# Side-chain replacements in a minibinder against 6-carboxy-5,6,7,8-tetrahydropterin synthase

The target was 6-carboxy-5,6,7,8-tetrahydropterin synthase from an Armatimonadota bacterium.

Target sequence, possibly one domain of the protein: MYEIAIEDTFDAAHCLRDYEGSCSNLHGHTYRVRAAFRFRSLADSGLAFDFKKAKDLLKSILDHLDHKYINELSEFSIQNPSAENIARHIFDRIKDQVEQVYSVSVWETPTSCATYFEED

Starting minibinder: GKGPLYEIELEALNEEAKEFVEKAEKLVEVLDSVIERLGLSEEEQKESYEKFYENNSPRYKEKGVKQTLRRV

Here is the predicted structure of the unmutated complex.
């Protein structure tokens, strides 16, 4: 089993709504994102997956979130854009294109990380 | 005018940082706009801008960006 990982960042504003729908904790973050992929075998080239292809895919997904107030995006109109929910959202968008995605990690600060992963 | 009560200014300290500052300024504009729309109190605004400053300070410093927070 082989794992490869790539990272990118995006900048966004978000708010975690309380039970009444009110926002009092509006934040702007640079989010660090890591996507990890797992493969059982390598291609004849010796590569599990093309890093450039993985980075291009991640970038295209993050561009949708970048420089947005992500609470206004349809995918976060009901669920709060917590790091956990952001990680799963990105995971699902990658999974739609690359079945081998294993995990997505999101950092809101240099030291705080949420990871969504799926085991077979 | 009728802007938020606080301001974050960003300055590129080198040529390489100019494109980054342009993108970062757009994020500050998003923050300003949302603060206005939500009608946050002065204390809530201060907290939001201070957190923005603190959370972004390491990366902006690494990228050659000077960040200044002030009361308008």
């Amino acid at each position: 089993m082989y794992e490869i990982a790539i990272e990118d960042t995006f900048d966004a504003a978000h708010c975690l709504r309380d039970y009444e729908g009110s926002c009092s904790n509006l934040h702007g973050h640079t989010y660090r994102v890591r996507a990890a992929f797992r493969f059982r075998s390598l291609a004849d080239s010796g590569l599990a997956f093309d890093f450039k292809k993985a980075k291009d895919l991640l970038k295209s997904i993050l561009d949708h979130l970048d420089h947005k107030y992500i609470n206004e995006l349809s995918e976060f109109s009901i669920q709060n854009p917590s790091a956990e929910n952001i990680a799963r959202h990105i995971f699902d968008r990658i999974k739609d294109q690359v079945e081998q995605v294993y995990s997505v990690s999101v950092w809101e600060t240099p030291t705080s990380c949420a990871t969504y992963f799926e085991e077979d | 005018g009728k802007g938020p009560l606080y301001e974050i200014e960003l300055e590129a300290l080198n040529e390489e940082a100019k494109e980054f500052v342009e993108k970062a300024e757009k994020l500050v504009e998003v923050l300003d706009s949302v603060i206005e729309r939500l009608g946050l109190s002065e204390e809530e605004q201060k907290e939001s801008y201070e957190k923005f400053y603190e959370n972004n300070s390491p990366r902006y410093k690494e990228k050659g960006v000077k960040q200044t927070l002030r009361r308008v």

Nothing here was measured; all structures and effects on binding are computational predictions.

## Leu38 to Tyr

The first variant replaced Leu38, in the binder's first helix, with Tyr. The starting design could not be placed reliably on the target, so the leucine had no known partners. The replacement was predicted to reduce affinity, and the starting design remained the incumbent, the best design so far. The variant's placement was just as uncertain, leaving no contacts to explain the loss.

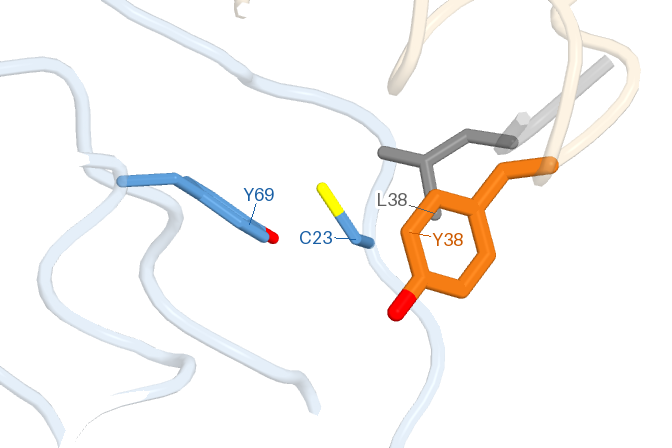
Binder Leu38 to Tyr near target Cys23 and Tyr69, with the old side chain in gray, the new one in orange and target residues in blue. In every panel, a dashed line is a polar contact in that particular model; the text goes by what most predictions agree on, which may be fewer bonds.

## Ala24 to Lys

Ala24, also in the first helix and also without assignable contacts, became Lys. Predicted affinity climbed, and this variant became the incumbent.

The binder now had a credible position on the target. Lys24 lay against target Asp11, formed a salt bridge with it and hydrogen-bonded to target Thr30, both strand residues. A long side chain ending in a positive charge can reach a carboxylate that alanine cannot, and that pairing probably helped settle the helix in place.

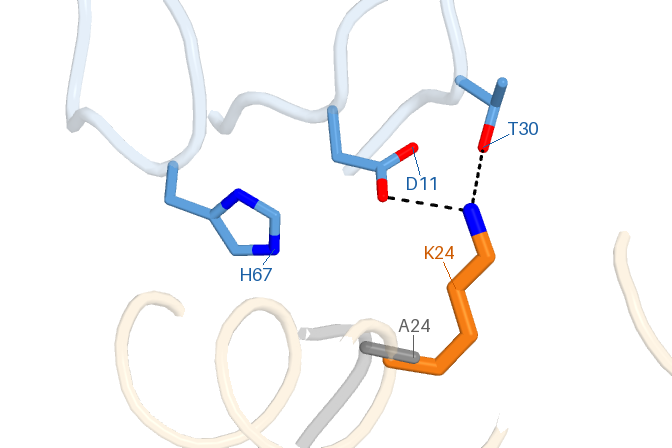
Binder Ala24 to Lys, with target Asp11, Thr30 and His67.

## Leu27 to Phe

One turn along the helix, binder Leu27 rested on target Asp11 and Ala12. With Phe in its place, the binder was computed to be far tighter than the incumbent, and the replacement was carried forward.

The ring kept the leucine's partners and also reached target Gly28 and His67, while binder Lys26 largely let go of His67. Alanine and glycine leave backbone exposed, and a broad, flat ring probably covered that surface better than a branched aliphatic chain.

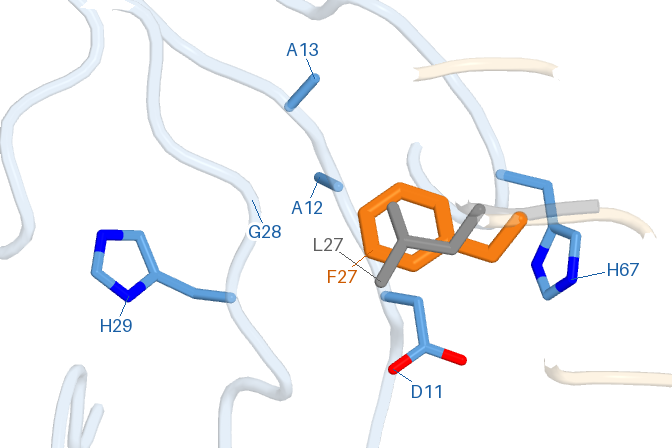
Binder Leu27 to Phe, with target Asp11, Ala12, Ala13, Gly28, His29 and His67.

## Lys26 to Ile

Binder Lys26, which now only grazed target His67, was changed to Ile. The prediction was a probable impairment of binding, and the lysine stayed.

Ile26 did pack against His67, but binder Lys24 lost its hydrogen bond to target Thr30. The new contact may have nudged the helix away from a better fit elsewhere.

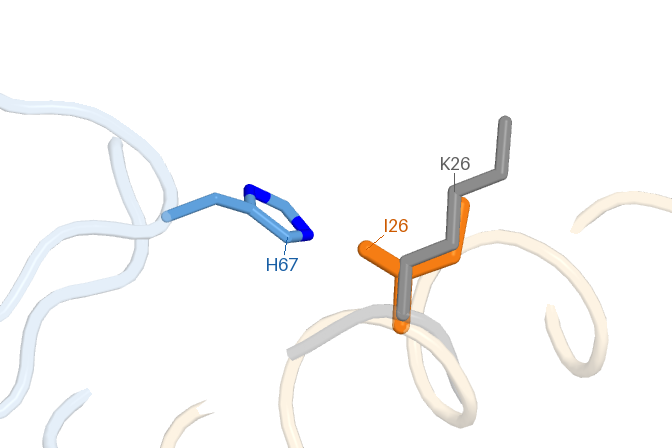
Binder Lys26 to Ile, beside target His67.

## Lys24 to Ala and Glu44 to Gln

This variant returned binder Lys24 to Ala and changed Glu44, in the second helix, to Gln. The lysine had engaged target Asp11 and Thr30, and the glutamate had leaned on target Ser24. The binder was expected to bind less readily, so neither replacement was kept.

Ala24 made no lasting contact, whereas Gln44 still met Ser24. Binder Arg59 picked up a salt bridge to Asp11, which evidently did not make up the difference. Losing the lysine is the likelier cause, given its earlier benefit, though a cost from Gln44 cannot be excluded.

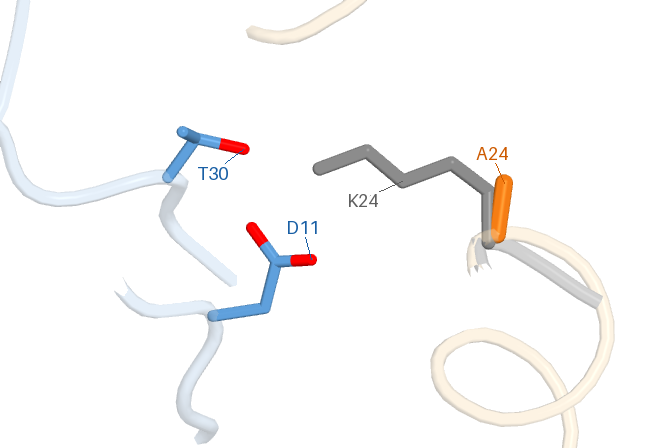
Binder Lys24 to Ala, with target Asp11 and Thr30.

## Val30 to Gly

Val30, in the binder's first helix, sat against target His67 and was replaced with Gly. This was predicted to reduce affinity sharply, and the incumbent stood.

The variant no longer had a dependable position on the target. Glycine removes the nonpolar side chain and also makes a helix more flexible, and either effect could have undermined the interface.

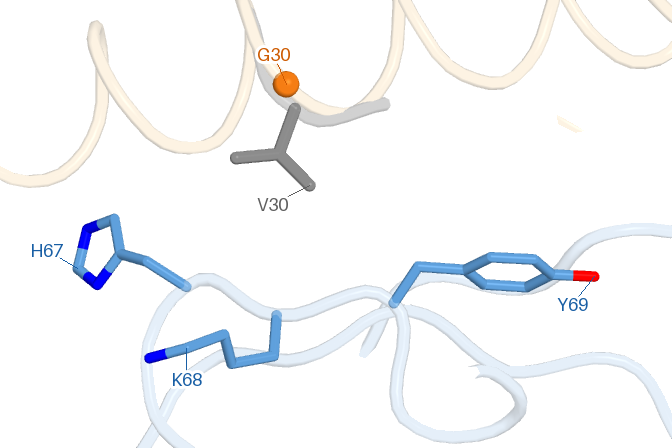
Binder Val30 to Gly, with target His67, Lys68 and Tyr69.

## Lys24 to Asn and Phe27 to Asn

Binder Lys24, the partner of target Asp11 and Thr30, and Phe27, which covered target Asp11, Ala12, Gly28 and His67, both became Asn. Predicted affinity fell steeply, and the pair was discarded.

No trustworthy binding arrangement emerged. Asparagine is short, neutral and polar, so it offers neither the lysine's charge nor the ring's surface. The loss could not be apportioned between the two replacements.

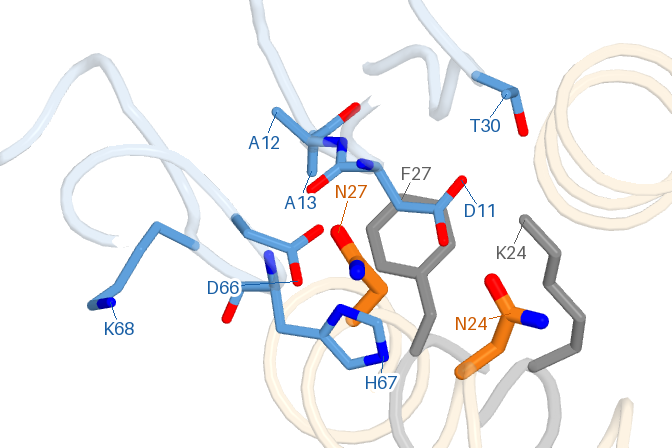
Binder Lys24 to Asn and Phe27 to Asn, laid onto the earlier design's pose, with nearby target residues including Asp11, Ala12, Thr30 and His67.

## Leu40 to Met

Leu40, in the loop between the binder's first two helices, touched target Leu26 and was exchanged for Met. The computed binding was about on par with the incumbent, which kept its place.

Met40 lay against the same leucine. Both side chains are nonpolar and similar in size, so they probably did much the same job.

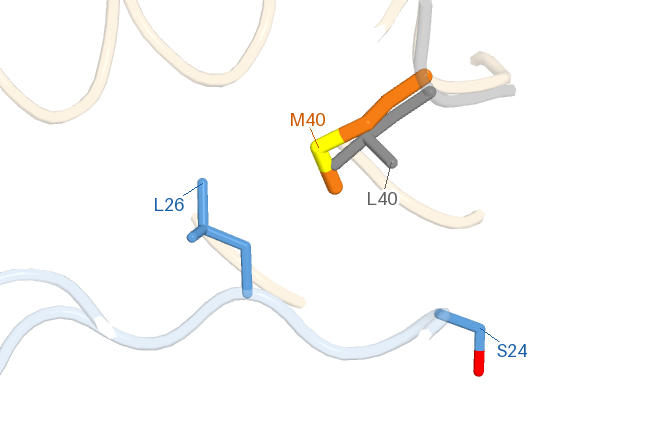
Binder Leu40 to Met, with target Ser24 and Leu26.

## Val30 to Ser

Binder Val30, still resting on target His67, was next changed to Ser. The predicted result was a severe impairment, and the valine was retained.

Ser30 found no steady partner, and the whole binder shifted. Binder Leu31 and Leu40 came off target Leu26, and binder Glu44 left target Ser24. Together with the glycine result, this suggested that the position needs enough nonpolar bulk to seat the helix, with consequences well beyond its own contact.

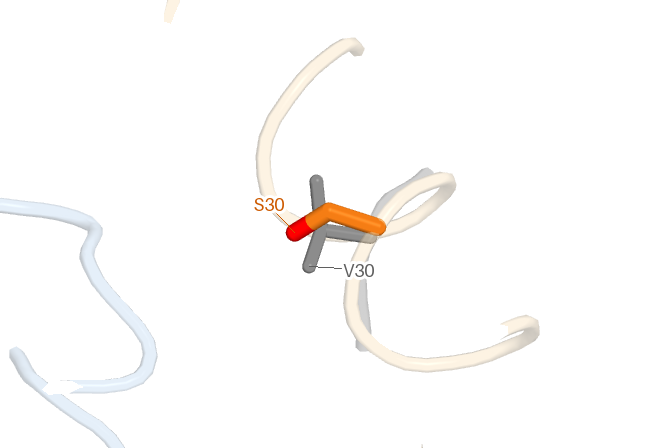
Binder Val30 to Ser, with the old binder laid onto the new pose and no target residue close enough to be drawn.

## Phe27 to Arg and Glu44 to Thr

Binder Phe27, spanning target Asp11, Ala12, Gly28 and His67, became Arg, while Glu44, against target Ser24, became Thr. The binder was expected to engage the target far less readily, and the incumbent was unchanged.

The complex could not be modelled with confidence. Although Asp11 offers a negative charge nearby, a flexible, charged arginine was probably a poor substitute for the ring. Thr44 may also have contributed.

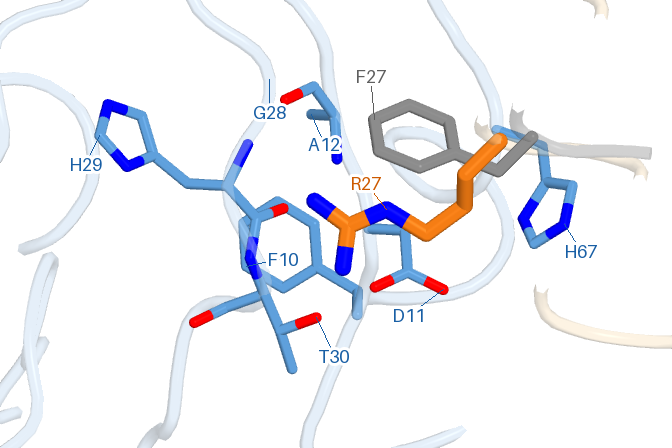
Binder Phe27 to Arg, laid onto the earlier design's pose, with nearby target residues including Asp11, Ala12, Gly28 and His67.

## Leu40 to Tyr

The binder's loop residue Leu40, in contact with target Leu26, was replaced with Tyr. The change was predicted to weaken binding and was not adopted.

Locally it looked attractive: Tyr40 packed against target Ser24 and Leu26 and hydrogen-bonded to the backbone of target Cys23, Asn25 and Leu26. However, binder Lys24 lost its hydrogen bond to target Thr30. Since Met was tolerated here, the larger, stiffer ring may have been accommodated only at the expense of the overall fit.

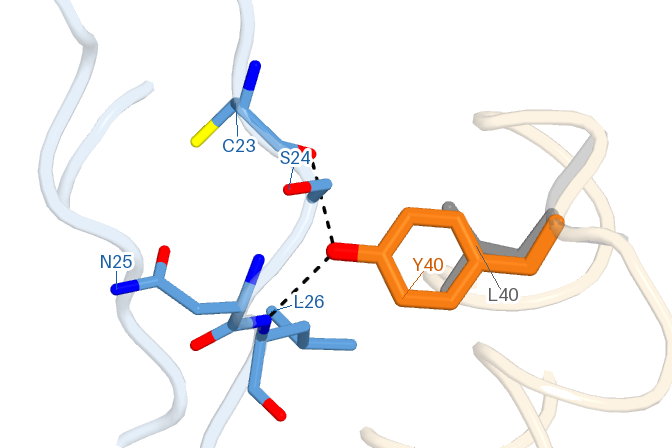
Binder Leu40 to Tyr, with target Cys23, Ser24, Asn25 and Leu26.

## Phe27 to His

Binder Phe27, on its patch of target Asp11, Ala12, Gly28 and His67, was changed to His alone. Modelled affinity dropped a long way, and Phe stayed.

Again the binder's position became uncertain. Histidine is aromatic, but smaller and much more polar than phenylalanine. Leu had supported a defined complex here, whereas none of the variants carrying His, Asn or Arg did, so the patch appeared to need nonpolar surface more than a ring as such.

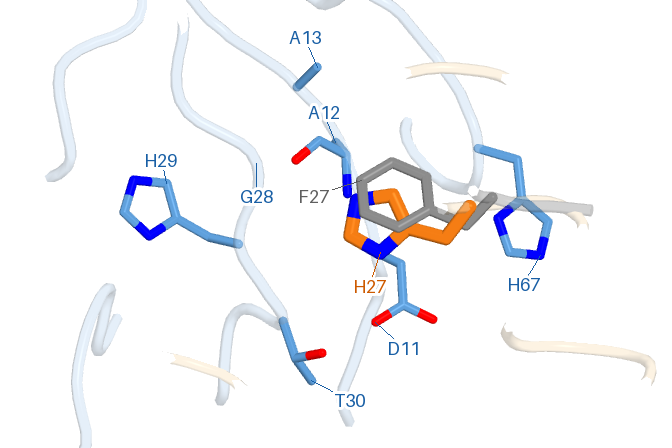
Binder Phe27 to His, laid onto the earlier design's pose, with nearby target residues including Asp11, Ala12, Gly28 and His67.

## Asn56 to Met

Asn56, in the binder's second helix, made only glancing contact with target Thr30 and was replaced with Met. The variant was computed to be looser than the incumbent and was set aside.

Met56 settled against target His29, while the hydrogen bond from binder Lys24 to target Thr30 disappeared. The longer side chain may have disturbed that neighborhood, repeating the trade seen with Ile26 and Tyr40.

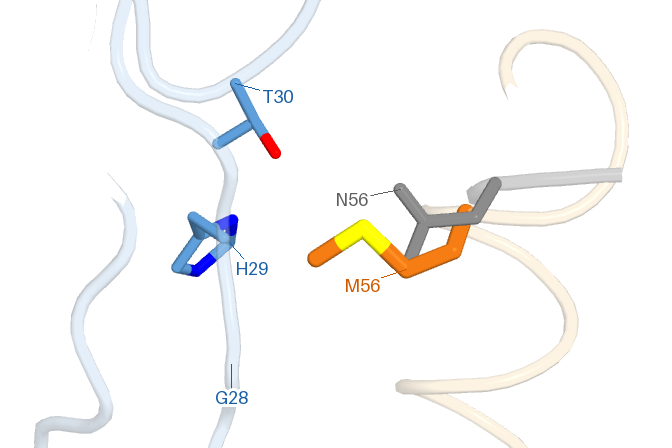
Binder Asn56 to Met, with target Gly28, His29 and Thr30.

## Val34 to Ala and Arg37 to Lys

Toward the end of the binder's first helix, Val34 became Ala and Arg37 became Lys. The valine had touched target Leu26 and Tyr69, and the arginine had formed a salt bridge with target Glu72. The prediction was a probable improvement, and this variant became the incumbent.

Ala34 kept both partners, and Lys37 preserved the salt bridge while also packing against Glu72. Binder Val30 gained contact with target Lys68, and binder Leu38 with target Tyr69, although binder Lys24 no longer packed against target Asp11. Smaller side chains may have let this end of the helix lie closer, but neither replacement was tested alone, so the credit belongs to the pair.

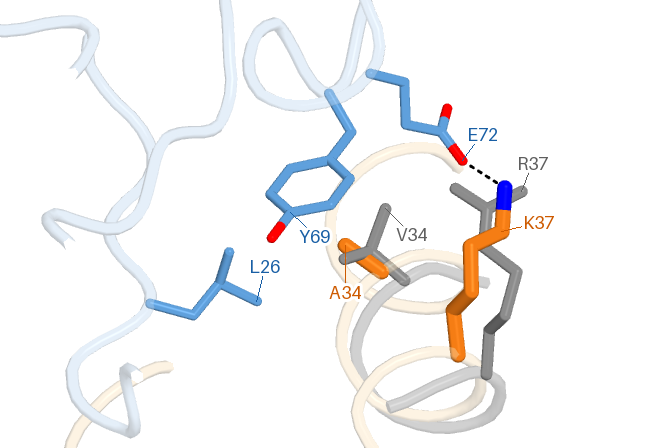
Binder Val34 to Ala and Arg37 to Lys, with target Leu26, Tyr69 and Glu72.

## Glu47 to Thr

Glu47, in the binder's second helix, hydrogen-bonded to target His27 and was changed to Thr. The binder was expected to bind much less readily, so the glutamate was kept.

Thr47 held no consistent contact, presumably being too short to reach the histidine. Binder Phe27 also lost target His29, and binder Leu38 lost target Tyr69. New contacts from binder Lys24, Val30 and Asn56 to target Asp11, Tyr69 and Thr30, respectively, did not compensate. The glutamate probably helped to hold the second helix against the target's loop.

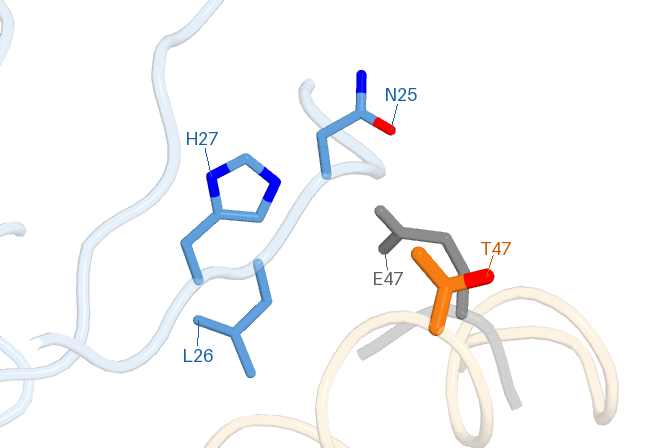
Binder Glu47 to Thr, with target Asn25, Leu26 and His27.

## Lys51 to Phe

A turn further along, binder Lys51 just brushed target His27 and was replaced with Phe. The change was predicted to be roughly neutral for affinity, and the incumbent remained.

Phe51 lay against target His27 and His29. Binder Glu47 added packing with His27 and a hydrogen bond to target Asn25, while binder Glu44 exchanged its contact with target Ser24 for a backbone hydrogen bond to Asn25. The contacts do not explain why these additions brought no clear gain.

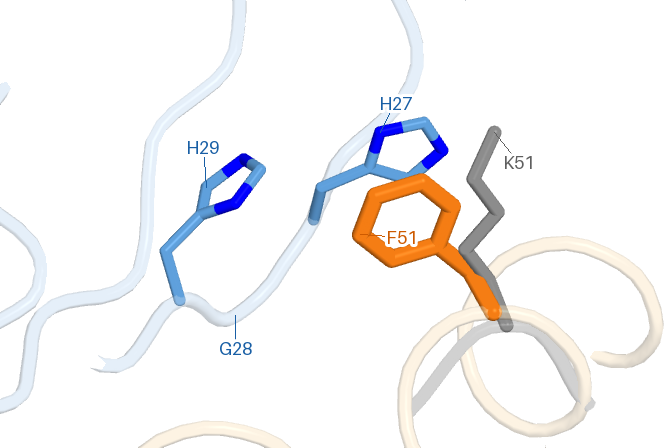
Binder Lys51 to Phe, with target His27, Gly28 and His29.

## The final design

The best design carried Ala24 to Lys, Leu27 to Phe, Val34 to Ala and Arg37 to Lys. It was predicted to bind far better than the starting design, with a confidently modelled interface.

Final sequence: GKGPLYEIELEALNEEAKEFVEKKEKFVEVLDSAIEKLGLSEEEQKESYEKFYENNSPRYKEKGVKQTLRRV

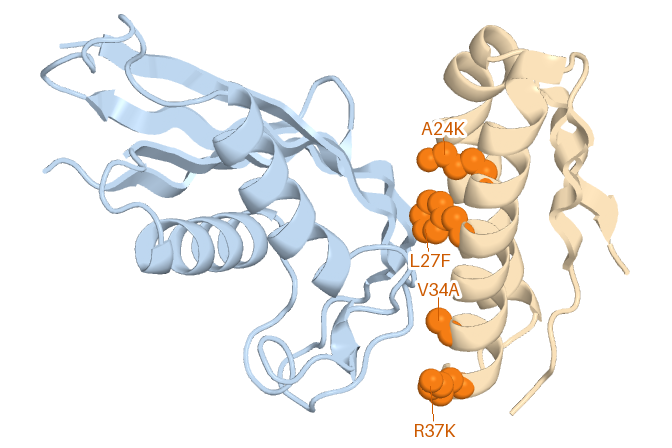
The whole final complex, with the target in pale blue, the binder in pale orange and the side chains that differ from the start as orange spheres.

## What this target wants from a binder

The predictions favored a helix with a nonpolar face and a positive charge at either end of that face. Binder Lys24 paired with target Asp11, and binder Lys37 with target Glu72. Between them, position 27 did best as Phe, covering target Asp11, Ala12, Gly28, His29 and His67, and position 30 needed nonpolar bulk such as Val against target His67 and Lys68. The backbone of binder Lys23 also hydrogen-bonded to His67.

Target Leu26 gathered a nonpolar cluster of binder Leu31, Ala34, Ile35, Leu38 and Leu40, with Ala34 and Leu38 also meeting target Tyr69. Ala at 34 was favored in combination with Lys at 37, and Met served about as well as Leu at 40. From the second helix, the predictions favored a long hydrogen-bonding side chain, Glu47, reaching target His27. Binder Glu44 lay against target Ser24, and binder Ser48 hydrogen-bonded to the backbone of target Leu26.

The predictions argued most strongly against polar or charged residues at binder position 27, Gly or Ser at 30, and Thr at 47. They also gave no reward for added contact alone: Ile26, Tyr40 and Met56 each touched more of the target yet lowered predicted affinity, and Phe51 left it about the same.